Student: The target is the heavy metal-associated domain protein from Eubacteriales, and the starting binder is a nanobody.

Target, numbered sequentially: MTKVFINGMSCEHCVNRVKQALEAIGGLSAVRVDLNGRCATFEGKASNAALISAIEEIGFEVSKIEDDE

Starting nanobody, also numbered sequentially: QVQLQESGGGLVQAGGSLRLSCKASGISVSSVLTTWYRQAPGKERELVALITRLGLRSTVDSVKGRFTISRDNVQNTVYLEMNNLKPEDTAVYYCNAREYMTGENYWGQGTQVTVSS

Predicted structure:
């Protein structure tokens, strides 16, 4: 499981945009975005560069990426 | 006026090294996402490496262990250090800066890297 910490999400619309951006990468599953936790979690693999690019291109900022495995 | 100017490209033999520079003016490199892309003839532009406003750095798998991105806030410049270059790395390399709050993108004109076998 990967957890990506995200600055700038303020509403459920932001959550949906982040979820769609991550799902568009391909190879990720179980994408969940937690507005109050300011993070997204998912299974599967993507490079950190792809994750950061996808999120920051839609106007949010990645502050940290954690792999639990 | 925001400007990005790439430099450091050239012709190098396989196994060699180059350091690309993306010098910014009119904007601080510490306030933007800086991304290096490359585009080979007949191919789509591809992401190579990035450094975020907060200093988080990453490279794509195809260059992992060979390319390093860094930032010098005093020189207002982002670097791409490329080691163990391969012919497949031949491309025009572009830097992009994206402002966090506005979403504005700025592009350099590119610098050619050619790796001969």
């Amino acid at each position: 499981m990967t957890k990506v910490f995200i600055n700038g999400m303020s509403c459920e619309h932001c959550v949906n945009r982040v979820k769609q951006a991550l799902e568009a990468i391909g190879g990720l599953s179980a994408v969940r975005v937690d507005l109050n936790g300011r993070c997204a979690t998912f299974e599967g693999k993507a490079s950190n560069a792809a994750l950061i690019s996808a999120i920051e291109e839609i106007g949010f900022e990645v502050s940290k990426i954690e792999d639990d495995e | 006026q925001v400007q990005l100017q790439e430099s450091g490209g050239g012709l190098v033999q396989a196994g060699g090294s180059l350091r690309l520079s993306c010098k910014a003016s009119g904007i601080s490199v510490s306030s933007v996402l800086t991304t290096w892309y490359r585009q080979a003839p007949g191919k789509e532009r591809e992401l190579v490496a990035l450094i975020t406003r907060l200093g988080l750095r990453s490279t794509v798998d195809s260059v992992k262990g060979r390319f390093t991105i860094s930032r010098d806030n005093v020189q207002n410049t982002v670097y791409l250090e490329m080691n163990n270059l391969k012919p497949e790395d031949t491309a025009v390399y572009y830097c992009n800066a994206r402002e966090y709050m506005t979403g504005e993108n700025y592009w350099g004109q590119g610098t050619q890297v050619t790796v001969s076998s």

Everything here, structures and outcomes alike, is computed from a model's own assessment of the interface, not measured in a laboratory. Take Leu50Val, in the binder's CDR2. How should this mutant be ranked against the parent in binding the target?

Tutor: Level with it, by prediction, so the starting design remains the parent. Leu50 lies against Ala49, Ile52 and Ser53 on a target helix. Val50 keeps Ala49 and Ile52 but loses Ser53. Nearby, the binder's Leu33 gains contact with Glu56 and its Leu47 with Ala49. One greasy side chain replaces another, slightly smaller one, which probably explains why so little changes.

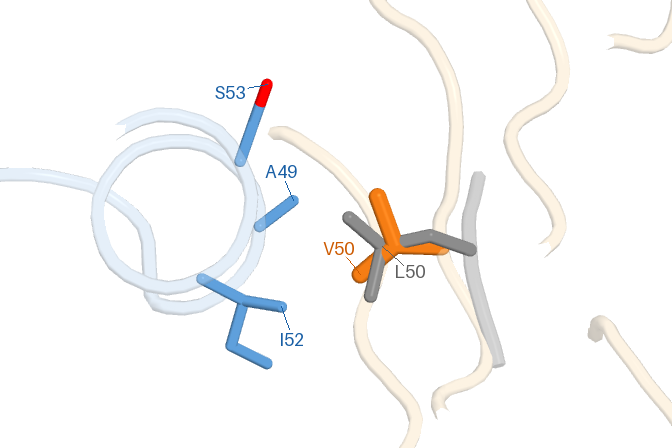
Close-up of Leu50Val, with the old side chain in gray, the new one in orange and the target's Ala49, Ile52 and Ser53 in blue. In every panel, a dashed line is a polar contact in that particular model; the text follows the consensus of the predictions, so the two can differ.

Student: Same position, but polar: Leu50Asn. Would that tighten or loosen the grip on the target?

Tutor: Tighten it, according to the model, and this mutant becomes the parent. Asn50 still touches the target's Ala49 and Ile52, and its side chain now hydrogen-bonds to the backbone of Ala49. The binder's Ser58 gives up its own hydrogen bond to that same backbone, so the bond changes hands. Leu33 and Leu47 pick up the same contacts they gained with Val50. Since Val50 brought those without any benefit, the polar side chain itself is the likelier source of the gain.

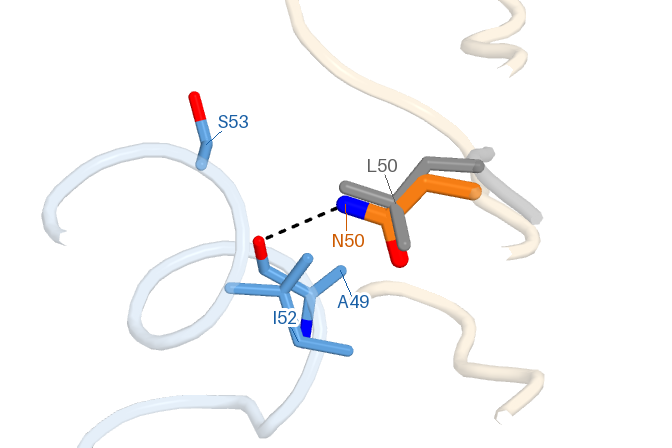
Close-up of Leu50Asn beside the target's Ala49, Ile52 and Ser53.

Student: Next is Arg53His, also in CDR2. Might this mutant be expected to bind the target more poorly?

Tutor: Yes, much more poorly, so the parent is unchanged. In the parent, Arg53 forms a salt bridge with Glu61, on a strand of the target. His53 still reaches Glu61 and hydrogen-bonds to it, but the salt bridge is gone, and the binder's neighboring Leu54 loses its contact with Glu61 too. Histidine is mostly uncharged at neutral pH, so a weaker attraction to the negative glutamate is a reasonable inference.

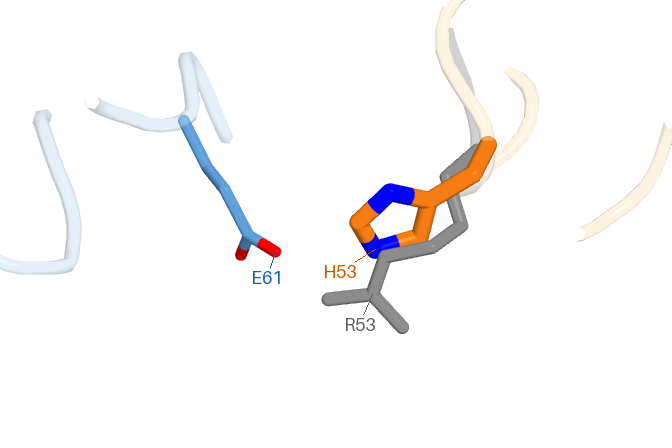
Close-up of Arg53His facing the target's Glu61.

Student: Moving to CDR3, Gly103Leu puts a bulky side chain where there was none. Is its effect on interface affinity enhancing, neutral or detrimental?

Tutor: Detrimental, the prediction says, and the parent stays. Gly103 has no steady contact with the target. Leu103 finds one, against Gly59 in a loop. Meanwhile the binder's Arg98 loses its hydrogen bonds to the backbones of Glu56 and Glu57. The new contact probably doesn't make up for those polar ones.

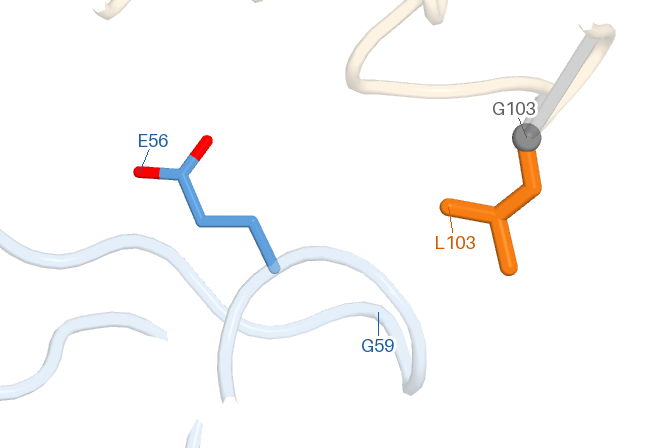
Close-up of Gly103Leu near the target's Glu56 and Gly59.

Student: Back to position 53 with Arg53Ala. Is binding to the target increased, decreased or unchanged?

Tutor: Decreased, and by a large margin in the model's estimate; the parent holds. The salt bridge to the target's Glu61 needs a long, charged side chain, and alanine has neither length nor charge. The model doesn't place Ala53 reliably, so its contacts can't be read in detail. The lost charge pairing is still the simplest explanation.

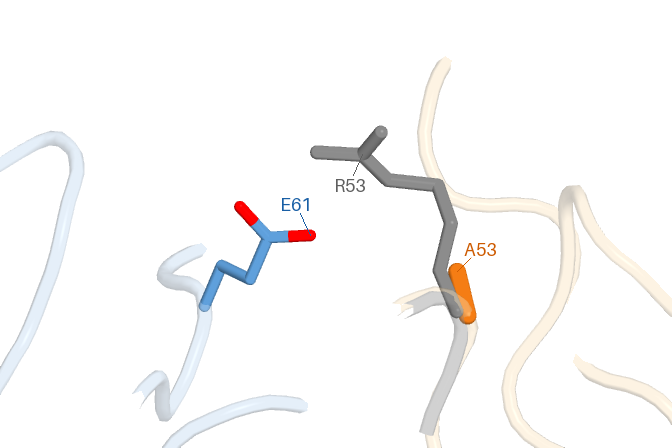
Close-up of Arg53Ala facing the target's Glu61.

Student: Leu56Phe is another CDR2 mutation, this time swapping a greasy side chain for a larger aromatic one. How should it rank against the parent?

Tutor: Far below it, by prediction, so Leu56 is kept. In the parent, Leu56 rests on the target's Ile52, Val62 and Ile65, a greasy patch shared by a helix and a strand. Phe56 touches the same three residues, so the contact list doesn't explain the drop. Perhaps the bulkier ring fits the patch less comfortably.

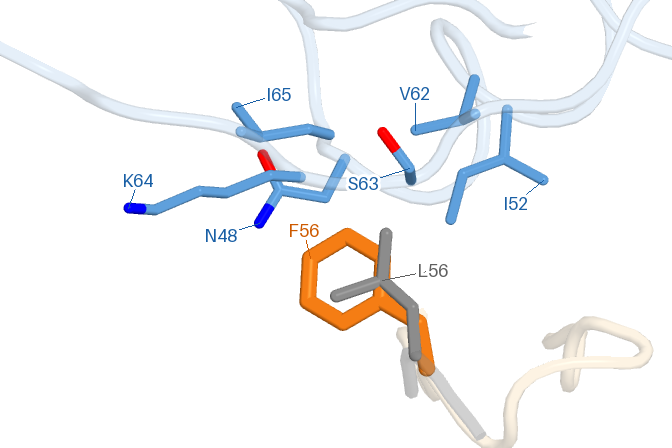
Close-up of Leu56Phe among the target's Asn48, Ile52, Val62, Ser63, Lys64 and Ile65.

Student: And the same swap two residues earlier, Leu54Phe? Would it tighten or loosen the grip?

Tutor: Loosen it considerably, in the model's view, and the parent carries on. Leu54 sits against Glu61 and Ser63 on the target strand, and Phe54 meets those same two residues. Again the contacts are silent about the cause. Ring size is a possible culprit, but only a guess.

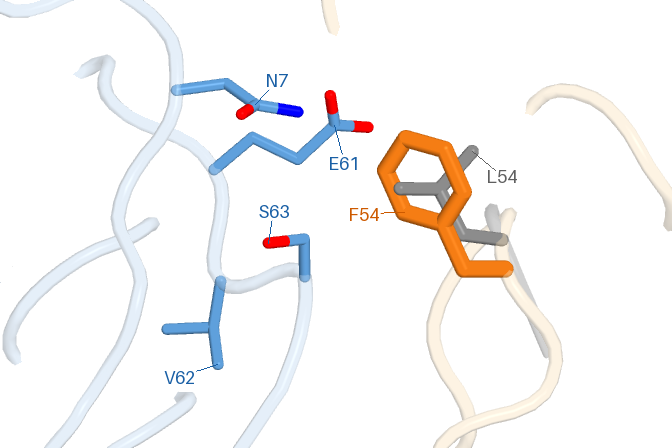
Close-up of Leu54Phe near the target's Asn7, Glu61, Val62 and Ser63.

Student: Arg57Glu reverses a charge in CDR2. Might this mutant be expected to bind more poorly?

Tutor: No; it is predicted to bind better, and it becomes the parent, now carrying Asn50 and Glu57. Neither Arg57 nor Glu57 has a steady contact with the target, and no other contact is seen to change. The improvement therefore has no visible explanation at the interface.

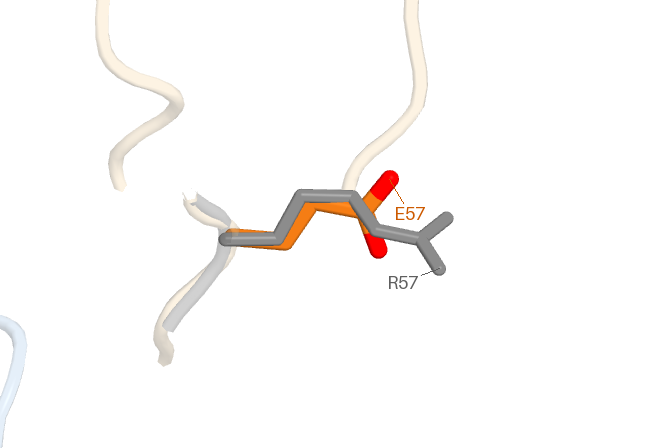
Close-up of Arg57Glu, with no target residue close enough to be drawn.

Student: With Glu57 in place, Gly103Leu can be tested in the new parent. Enhancing, neutral or detrimental to affinity?

Tutor: Detrimental here too, as modelled, so Gly103 stays. Leu103 again lies against the target's Gly59. This time Arg98 loses only its hydrogen bond to the backbone of Glu56 and keeps the one to Glu57. The likely reading is the same: a small greasy contact is poor payment for disturbing Arg98.

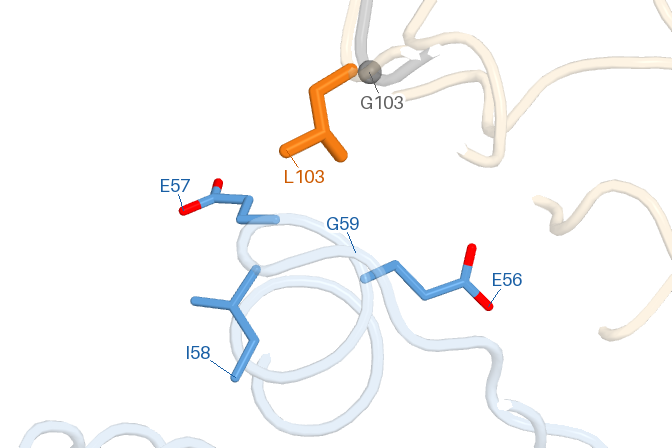
Close-up of Gly103Leu in the Glu57 parent, near the target's Glu56, Glu57, Ile58 and Gly59.

Student: What about Asn50Leu, which restores the starting residue at position 50? Is binding increased, decreased or unchanged?

Tutor: Decreased, the model predicts, and the parent keeps Asn50. The side chain's hydrogen bond to the backbone of Ala49 disappears, though Leu50 still covers Ala49 and Ile52 and adds Ser53. Around it, Ser58 regains a hydrogen bond to Ala49's backbone, Leu47 loses Ala49 and Ala50, and Leu56 trades Ile65 for Val62. Asparagine's polar group seems worth more here than leucine's extra greasy contact.

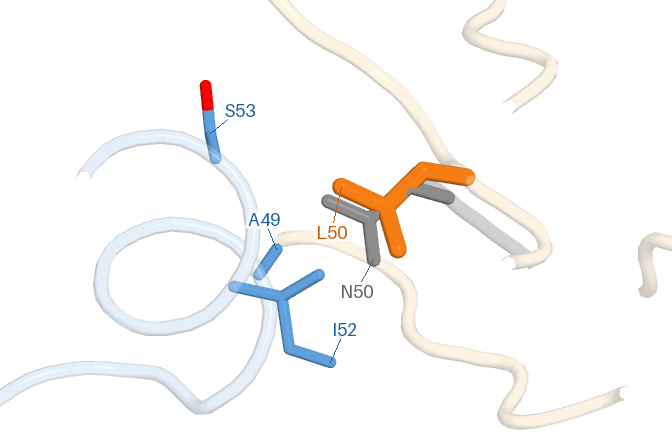
Close-up of Asn50Leu beside the target's Ala49, Ile52 and Ser53.

Student: In CDR1, consider Leu33Phe. How does this mutant rank against the parent?

Tutor: About level, by prediction, so the parent isn't replaced. Leu33 touches only Glu56 on the target helix, whereas Phe33 reaches Ile52 and Ser53 as well. The binder's Tyr37, Asn50 and Ser58 gain hydrogen bonds to Glu57, Ser53 and the backbone of Ala49, while Leu56 loses Ile65. So many added contacts might suggest a gain, yet none is predicted, and the contacts don't say why.

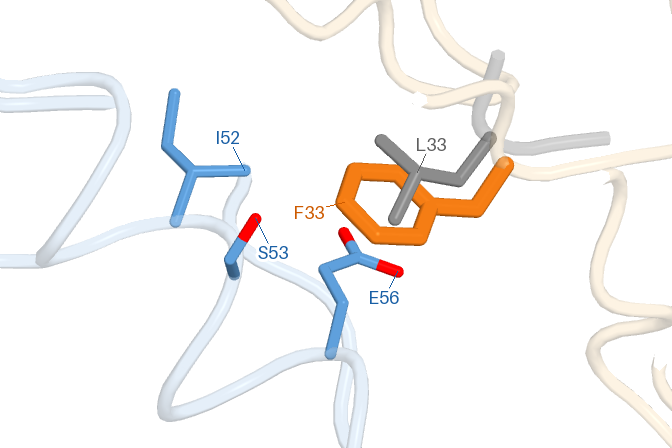
Close-up of Leu33Phe beside the target's Ile52, Ser53 and Glu56.

Student: Arg53Ser leaves a short polar side chain opposite Glu61. Does it tighten or loosen the grip?

Tutor: It loosens it greatly, the model expects, and the parent keeps Arg53. Ser53 does hydrogen-bond to the target's Glu61, but the salt bridge is lost. As with histidine, a hydrogen bond alone doesn't appear to replace the pairing of opposite charges.

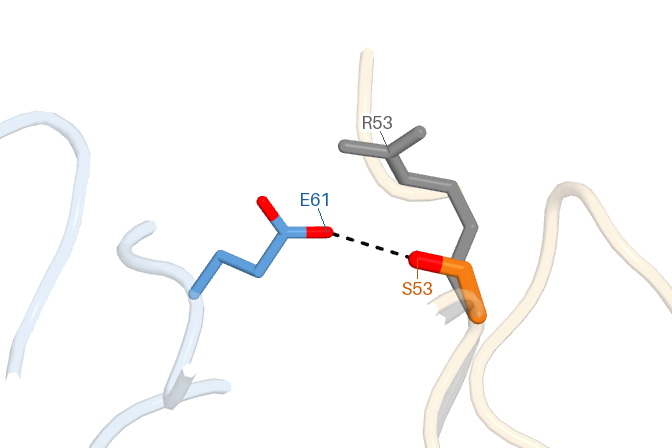
Close-up of Arg53Ser facing the target's Glu61.

Student: Leu33Gly removes the side chain at position 33 altogether. Might it be expected to bind more poorly?

Tutor: Yes, far more poorly, so the parent is retained. Gly33 has only a faint contact with the target's Glu56. The disturbance spreads: Asn50 leaves Ala49, including its backbone hydrogen bond, and bonds to Glu56 instead, and Leu47 loses Ala50. Arg53 gains packing against Glu61 and Tyr100 gains a contact with Asn7, but these don't rescue the prediction. Losing the greasy bulk at 33 is the probable root of it.

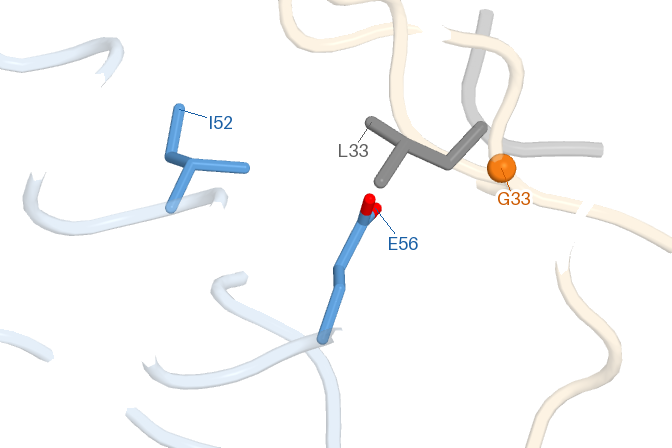
Close-up of Leu33Gly near the target's Ile52 and Glu56.

Student: Arg98Ala tests the CDR3 arginine directly. Enhancing, neutral or detrimental to affinity?

Tutor: Strongly detrimental, as predicted, and Arg98 stays in the parent. Its side chain hydrogen-bonds to the backbones of Glu56 and Glu57 and lies against Glu57, at the end of the target helix. Alanine can't make those bonds, and the model gives Ala98 no dependable placement. The missing polar reach, and perhaps the missing positive charge beside two glutamates, would account for the fall.

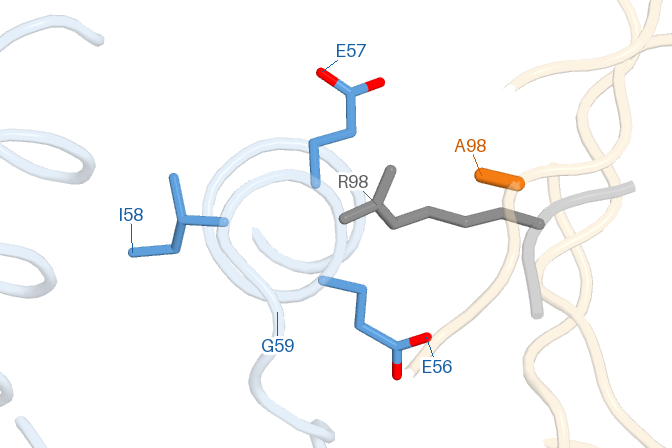
Close-up of Arg98Ala near the target's Glu56, Glu57, Ile58 and Gly59.

Student: Ser58Ala trims a hydroxyl group in CDR2. Is binding increased, decreased or unchanged?

Tutor: Increased, by prediction, and this mutant becomes the parent. Ser58 and Ala58 both rest on the target's Asn48 and Ala49. In the parent, Ser58 was no longer hydrogen-bonding to Ala49's backbone, a role Asn50 fills. A hydroxyl without a partner there may simply cost more than it gives, so the less polar alanine suits the spot.

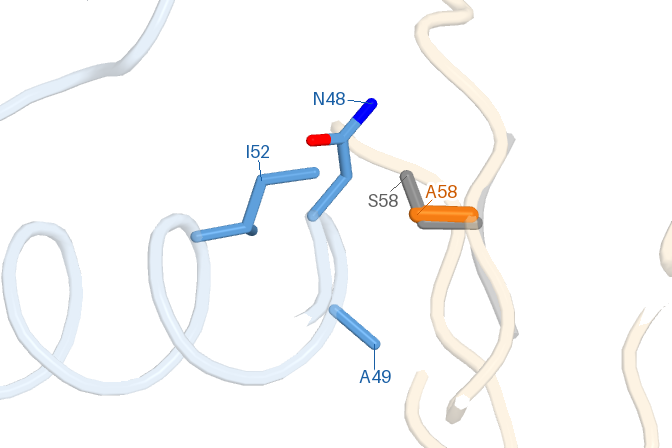
Close-up of Ser58Ala beside the target's Asn48, Ala49 and Ile52.

Student: And Asn50Phe, with a large aromatic ring at position 50? How does it rank against this parent?

Tutor: Far below it, in the model's estimate, so Asn50 remains. The parent's hydrogen bond to the backbone of Ala49 and its contacts with Ala49 and Ile52 have no clear replacement, because Phe50 isn't placed with any confidence. Phenylalanine can't offer that hydrogen bond, and its bulk may also be hard to fit.

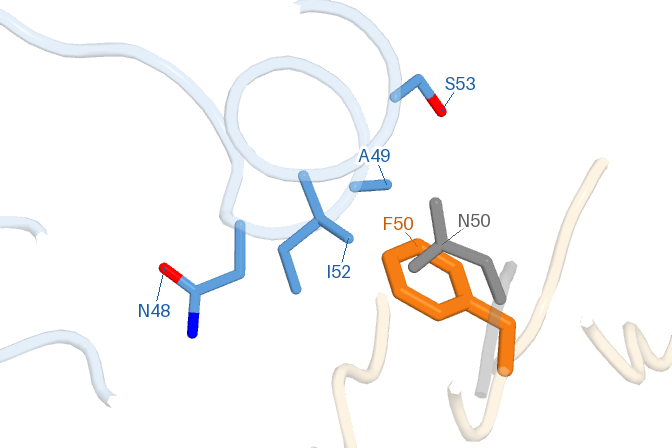
Close-up of Asn50Phe near the target's Asn48, Ala49, Ile52 and Ser53.

Student: Which design comes out best overall?

Tutor: The parent that Asn50Phe was tested against: the starting nanobody with Leu50Asn + Arg57Glu + Ser58Ala. It is predicted to bind far better than the start.

Best design: QVQLQESGGGLVQAGGSLRLSCKASGISVSSVLTTWYRQAPGKERELVANITRLGLEATVDSVKGRFTISRDNVQNTVYLEMNNLKPEDTAVYYCNAREYMTGENYWGQGTQVTVSS

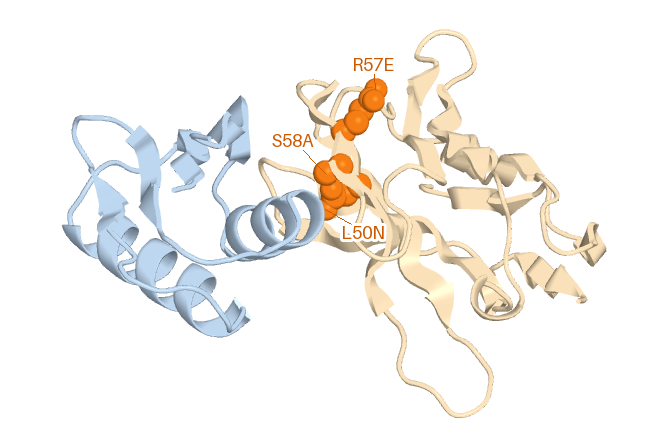
The whole final complex, with the target in pale blue, the binder in pale orange and the side chains that differ from the start as orange spheres.

Student: So what does this target want from a binder?

Tutor: The predictions favor positive charge at two places. Arg53 should face Glu61 as a full salt bridge; histidine, serine and alanine all fall far short. Arg98 should hold the backbones of Glu56 and Glu57, and Gly103 is best left small, since leucine there disturbs Arg98 in both parents tested.

Between those anchors, the helix face around Ala49 and Ile52 favors a compact polar side chain at position 50. Asparagine beats leucine, valine merely matches leucine, and phenylalanine does badly. Beside it, position 58 prefers small alanine to serine.

Greasy contacts matter too. Leu54 and Leu56 should stay leucine rather than become phenylalanine, although the contacts don't show why. Position 33 needs greasy bulk: leucine and phenylalanine are about equal, and glycine is very poor. Glutamate is favored over arginine at position 57, for reasons the interface doesn't reveal. Thr52, Leu47 and Tyr100 also touch the target, but no mutation tests them, so their importance remains open.

What to avoid, then, is giving up either arginine's charge, putting aromatic rings at 50, 54 or 56, and assuming that more contacts always mean tighter predicted binding.